Minibinder variants against a bacterial MarR family regulator

The target was a bacterial MarR family transcriptional regulator, possibly a single domain of it.

Target sequence: MSAEHRIRVARVYDQPSDDDGVRILVDRVWPRGFRKDDPRVGHWFKDAAPSAELRHWYDHRPERFDEFVSRYEQELSTPEGQAAVAGLRELIGSHTATLVTATRELAGSQAAVLAELLNS

Starting binder sequence: MRFESLEDFAEFLKEAVKNPRMARLQLRIMLGDGGNVEEMILALKRKAEETGNENYKRLFEASKRLVFEPFTEESLERFKRATRRALGQ

Backbone model:
């Protein structure tokens, strides 16, 4: 089995499925309207989320995505970012996992970027 | 999401030239969700073999690279060039 597909991405609003493995919300901000005990959020891991400044600047504008990825990767390459990614890897362990996000467009989300990193 | 036809997949690849990193992530998300990405890539290979049309062969190689190979600035430019050539751009 290719490690490239061990980590999946979904919207936090999607109904959990058996294929999800460990569900991990990777947004910095809790989903609007969710109770703290909502079962659709397995673990909340915000330490690897983009900075508030980067997220605000990007604002999910597709034309900014290439620069967003570059700047996000720079944030993740700092000692703090590397520690956050290591913590996320440890949380997942050897399990399959689904990174969930409130972001409307999954392919333009930090969750998709993180999943690519983790599957590599 | 699923592609309805080989033509739909080719059109996706044409648009992917504008934003290849996002297109790659779209295809990889679909692949992880059981979509027909691999089926479409193989269909391009079969079409190239059946027709002898170099454009289908170029699209097969470009789509395979986009989905399965590490994505670098160099690989991005190779994808763009190959796809534009295959689509007459």
């Amino acid at each position: 089995m290719s490690a490239e597909h061990r980590i999946r991405v979904a919207r936090v609003y999607d109904q959990p499925s058996d294929d999800d493995g460990v569900r991990i919300l990777v947004d910095r901000v809790w989903p609007r309207g969710f109770r703290k005990d909502d079962p659709r959020v397995g673990h909340w891991f915000k330490d690897a989320a983009p900075s508030a400044e980067l997220r605000h600047w990007y604002d999910h504008r597709p034309e900014r995505f290439d620069e967003f990825v570059s700047r996000y990767e720079q944030e993740l390459s700092t000692p703090e970012g590397q520690a956050a990614v290591a913590g996320l890897r440890e949380l997942i362990g050897s399990h399959t996992a689904t990174l969930v996000t409130a972001t409307r467009e999954l392919a333009g989300s930090q969750a998709a970027v993180l999943a690519e990193l983790l599957n590599s | 999401m699923r592609f309805e036809s080989l033509e739909d997949f080719a059109e996706f690849l044409k648009e992917a030239v504008k934003n290849p990193r996002m297109a790659r992530l779209q295809l990889r998300i679909m692949l992880g969700d059981g979509g027909n990405v691999e089926e479409m890539i193989l269909a391009l290979k079969r079409k190239a073999e059946e027709t002898g049309n170099e454009n289908y062969k170029r699209l097969f190689e470009a789509s395979k690279r986009l989905v399965f190979e590490p994505f670098t600035e160099e690989s991005l430019e190779r994808f763009k060039r190959a796809t534009r050539r295959a689509l007459g751009q």

All structures and changes in binding described here were computed, and none was checked by experiment.

The first variant, N19K+Q26L, was less likely to bind than the starting design, by the model. The binder's loop residue N19 had hydrogen-bonded to the backbone of target P62, while Q26, in binder helix 2, had rested against target A107. The variant could not be placed reliably on the target, so its contacts were unknown, and the starting design remained the current lead.

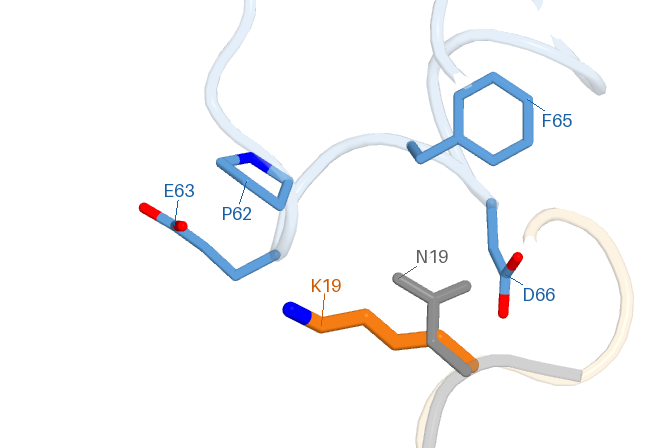
Binder edit N19K near target P62, E63, F65 and D66, with the old side chain in gray, the new one in orange and target residues in blue. Here and below, any dashes link polar atoms that lie close in one sampled model; only those that persist from model to model count as bonds in the text.

L25N+E38D was computed to be strongly unfavorable. In binder helix 2, L25 had lain against target F65, A107 and E116, whereas E38, in binder helix 3, had no stable contact. No dependable complex emerged, but replacing a hydrophobic interface residue with polar asparagine seemed the likelier cause.

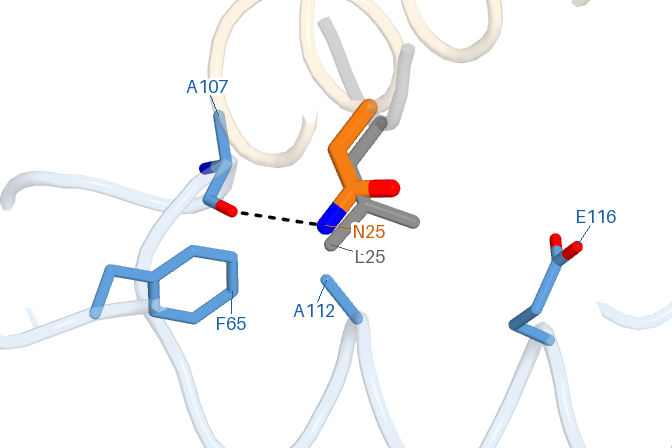
Binder edit L25N with target F65, A107, A112 and E116.

With Q26K+P70K, the model judged binding less likely. Binder Q26 had touched target A107, and the binder's loop residue P70 had no lasting partner on the target. Lysine may have been a poor neighbor for alanine, or losing proline may have loosened the loop; the variant's placement was too uncertain to tell.

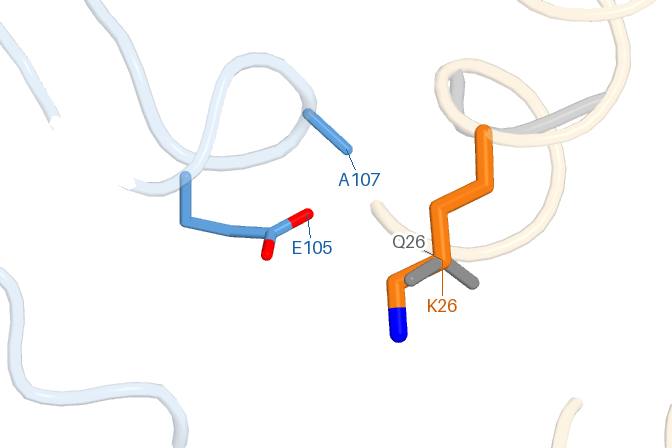
Binder edit Q26K beside target E105 and A107.

R28T+I29L made binding far less likely, by the model. In binder helix 2, R28 had formed a salt bridge with target E116, and I29 had nestled against target loop residues L106 and A107. Threonine lacks arginine's charge and reach, and leucine branches at a different carbon from isoleucine. Either could have mattered, and there was no trustworthy structure to inspect.

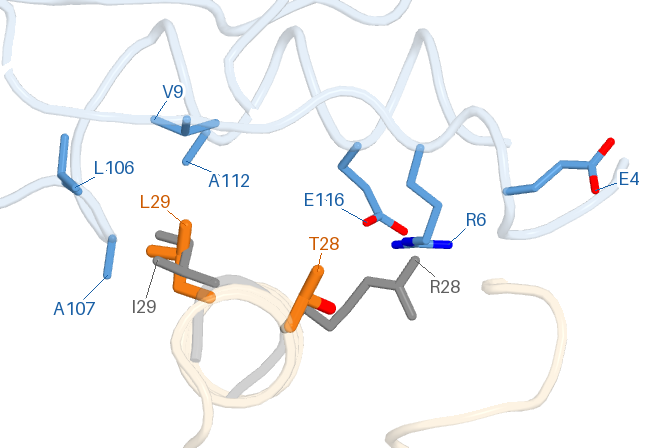
Binder edits R28T+I29L among target V9, L106, A107, A112 and E116.

The computed effect of I29A+L31A was also very unfavorable. Binder I29 had covered target L106 and A107, and L31, on the same binder helix, had leaned on target H5. Trimming both to alanine presumably gave up buried nonpolar surface, although the new interface could not be modelled with confidence.

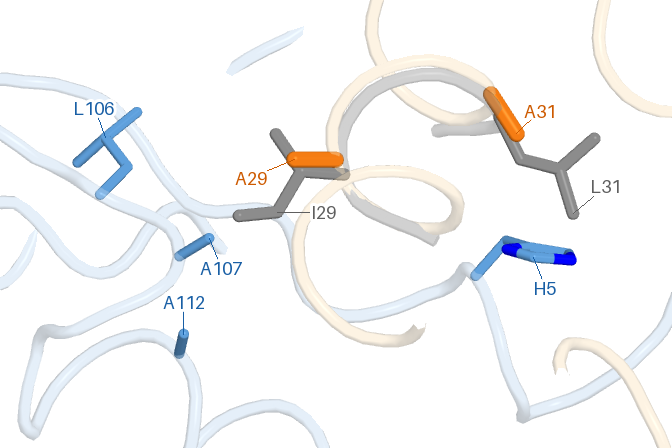
Binder edits I29A+L31A, overlaid on the current lead's pose, with target H5, L106, A107 and A112.

For N19L+I29N, binding was predicted to be much less likely. Leucine's side chain could not reproduce binder N19's hydrogen bond to target P62, and asparagine put a polar group where binder I29 had met target L106 and A107. Both were plausible costs, inferred from the old contacts because the variant found no clear position.

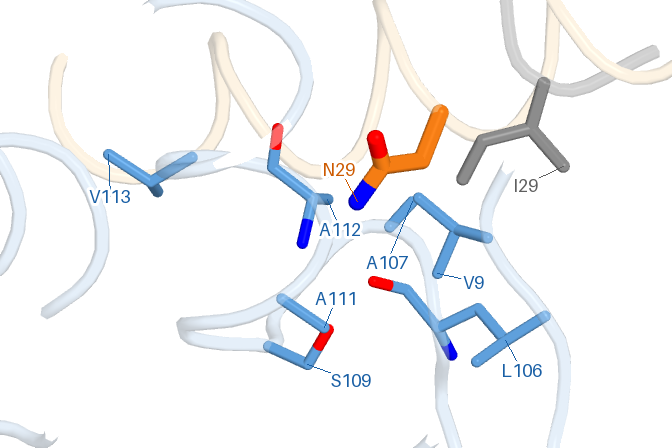
Binder edit I29N, overlaid on the current lead's pose, near target V9, L106, A107 and A112.

M22K+R24D came out as strongly unfavorable in the calculation. In binder helix 2, M22 had sat among target P62, F65 and A107, and R24 had paired with target E116. The variant's geometry was unresolved, but a charge in that nonpolar patch and an acid facing a glutamate would both be expected to hurt.

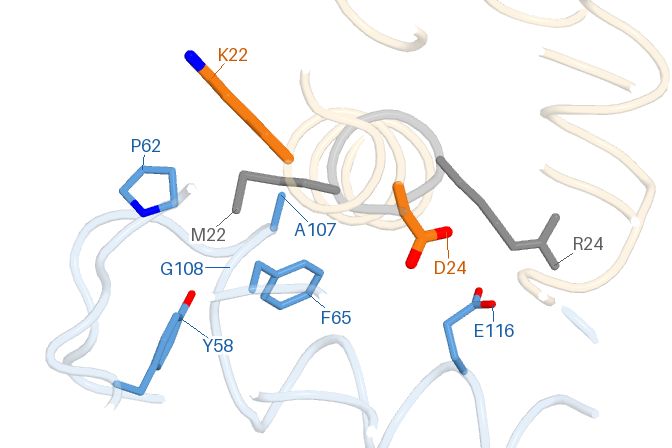
Binder edits M22K+R24D, superimposed on the current lead's pose, with target P62, F65, A107 and E116.

I29Q+G32Q was far less likely to bind, by the model, so the starting design was still the current lead. Binder G32, in helix 2, had used its backbone to hydrogen-bond to target R8. No reliable arrangement was found for the variant. Polar glutamine may have served poorly in place of binder I29 against target L106 and A107, though the edits were not separated.

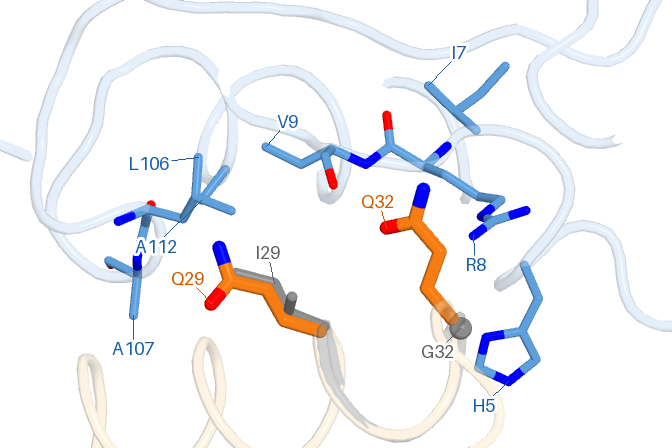
Binder edits I29Q+G32Q, laid onto the current lead's pose, with target R8, V9, L106 and A107.

G32R+D33Q was computed to be strongly favorable and became the current lead. In place of glycine's bond to target R8, binder R32 made a backbone hydrogen bond to target R6, a hydrogen bond to the backbone of target I7 and a salt bridge with target E116. Next along helix 2, binder D33 had formed a salt bridge with target R8; Q33 instead lay against that arginine and hydrogen-bonded to the backbone of target V9.

Elsewhere, binder R21 gained contact with target V69 and binder M22 with target G108, while binder R24 lost its salt bridge and binder L25 and I29 drew away from target A107. Linking the target's strand to its acidic helix residue E116 may have outweighed those losses, but neither edit could be credited alone.

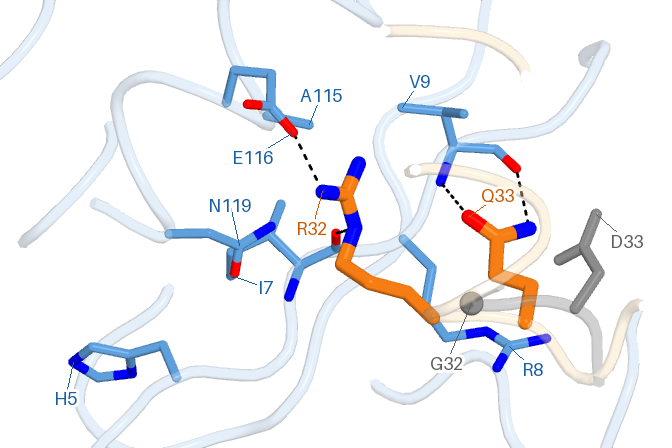
Binder edits G32R+D33Q with target I7, R8, V9, E116 and N119.

Added to that design, L25V+I29R made predicted binding far less likely. Binder L25 had been touching target F65 and E116, and binder I29 target V9. Valine may have been too short to fill leucine's place, and arginine too long and charged for a nonpolar neighbor. The model offered no convincing complex to support either reading.

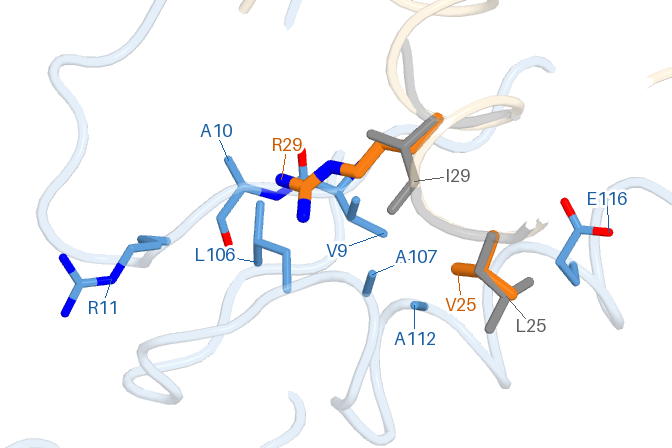
Binder edits L25V+I29R, overlaid on the current lead's pose, with target V9, L106, A107 and E116.

N19Y+L66F was more likely to bind, by the model, and both edits were carried forward. Binder Y19 exchanged asparagine's hydrogen bond for packing against target P62 and E63, and binder R21 now rested on target D66 without its salt bridge. Binder position 66, in helix 4, made no consistent target contact with either side chain. The broad tyrosine ring was therefore the more apparent explanation, though it was not tested alone.

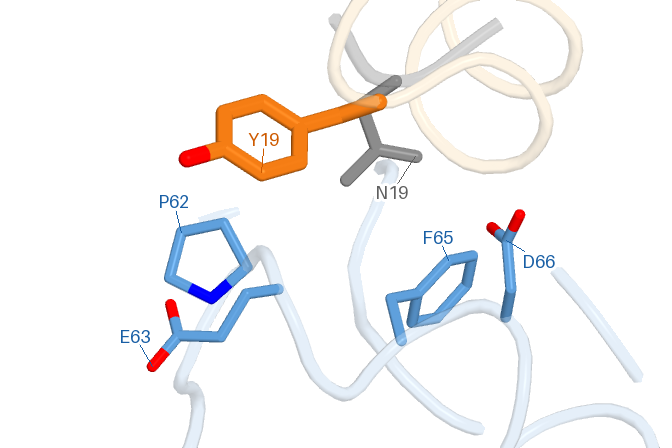
Binder edit N19Y beside target P62, E63, F65 and D66.

The model rated I29W+Q33V as highly unfavorable. Binder I29 had fitted against target V9 and L106, where tryptophan may have been too bulky. Binder Q33 had lain along target R8 and bonded to the backbone of target V9, and valine's side chain cannot form hydrogen bonds. How the variant would sit remained uncertain.

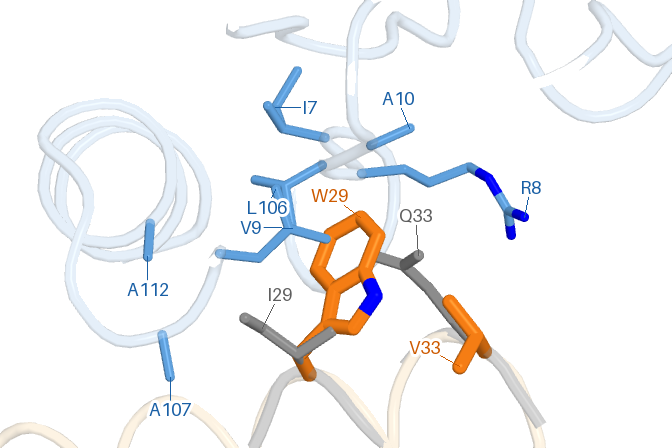
Binder edits I29W+Q33V, superimposed on the current lead's pose, with target R8, V9, L106 and A107.

F66L+L76K was computed to be favorable and became the current lead. Restoring leucine at binder position 66 again gave no steady target contact. In binder helix 5, L76 had not engaged the target, but K76 formed a salt bridge with target D66. Binder R24 also regained its bridge to target E116, while binder R32 lost its bond to target I7 and binder E73 came close to the like-charged target D66. The added charge pairing plausibly outweighed these costs, although the reversion could have contributed.

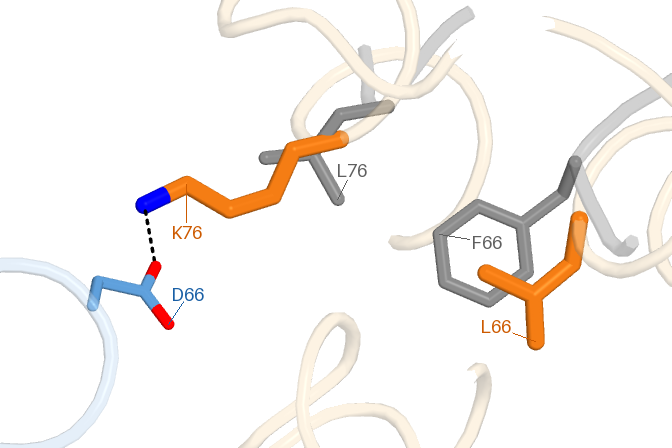
Binder edits F66L+L76K with target D66.

With M22Y+Q26R, the design was less likely to bind, by the model. Binder Y22 kept methionine's contacts with target F65, A107 and G108 and added a hydrogen bond to target E105, but no longer touched target P62. Binder R26 met target A107 as glutamine had. Flexible methionine may have fitted this patch better than a rigid ring, or the added charge may have been unwelcome. An extra hydrogen bond did not ensure a better prediction.

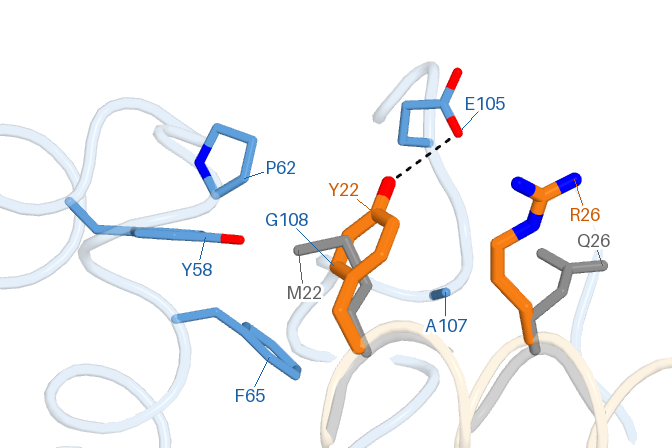
Binder edits M22Y+Q26R among target P62, F65, E105, A107 and G108.

R21K+R28N was computed to be very unfavorable. In the current lead, binder R21, in helix 2, again had a salt bridge with target D66; K21 stayed against target F65, D66 and V69 but lacked that bridge despite its positive charge. Binder N28 still touched target E116, with a hydrogen bond replacing arginine's salt bridge. Binder R24's bridge and binder I29's contact with target V9 also disappeared. The lost charge pairs probably dominated, even though binder L25 reached target V113 and binder E73 moved away from target D66.

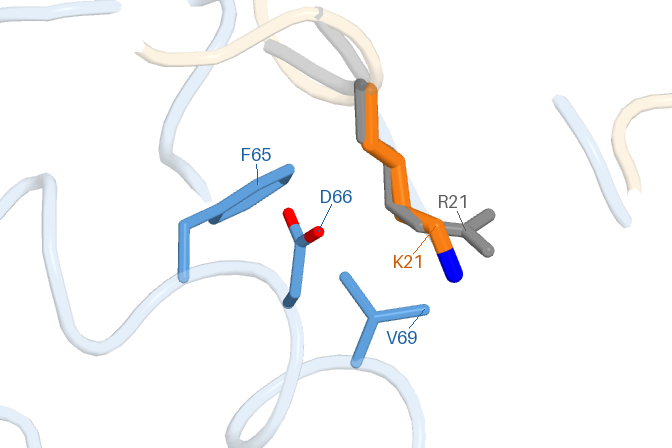
Binder edit R21K with target F65, D66 and V69.

R28I+I29V lowered the modelled likelihood of binding. Binder I28 only grazed target E116, where arginine had packed and formed a salt bridge. Binder V29 merely brushed target V9 and A112, where isoleucine had sat against target V9 and L106. Both shorter side chains appeared to lack reach, and a new contact between binder L25 and target V113 did not make up the difference.

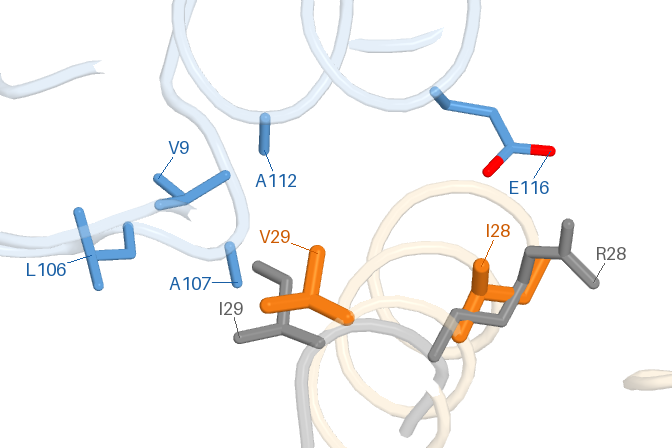
Binder edits R28I+I29V with target V9, L106, A112 and E116.

The best design overall carried N19Y+G32R+D33Q+L76K. By the model, it was far more likely to bind than the starting design, and its interface was predicted with confidence.

Final binder sequence: MRFESLEDFAEFLKEAVKYPRMARLQLRIMLRQGGNVEEMILALKRKAEETGNENYKRLFEASKRLVFEPFTEESKERFKRATRRALGQ

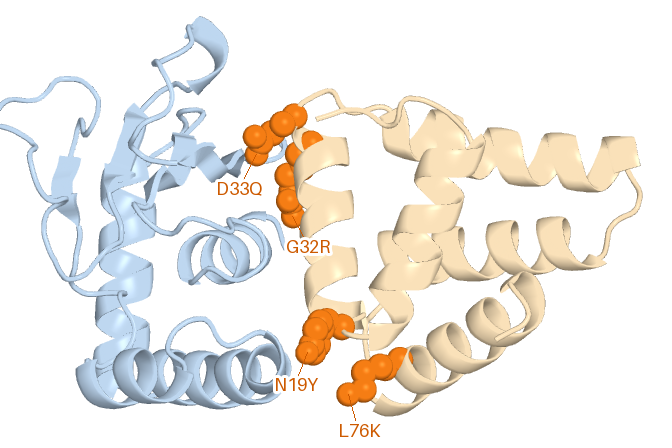
The whole final complex, with the target in pale blue, the binder in pale orange and side chains that differ from the start as orange spheres.

The predictions favored an interface carried by binder helix 2, with a nonpolar center: M22 against target P62, F65, A107 and G108, L25 against target F65, A107 and E116, and I29 against target V9 and L106. Around it they favored long, positive side chains, with binder R21 and K76 pairing with target D66, and binder R24, R28 and R32 with target E116. At the edges, the best design had an aromatic ring at binder position 19 against target P62 and E63, and a glutamine at binder position 33 bonding to the target's strand backbone at V9.

The predictions disfavored variants that shortened the binder's nonpolar center, made it polar or charged, put large rings into it, or gave up binder R21, R24 or R28. Every variant that replaced binder I29 fared worse, even with leucine or valine, as did every one that replaced binder Q26 beside target A107. Because the edits came in pairs, these preferences for individual positions remained inferences.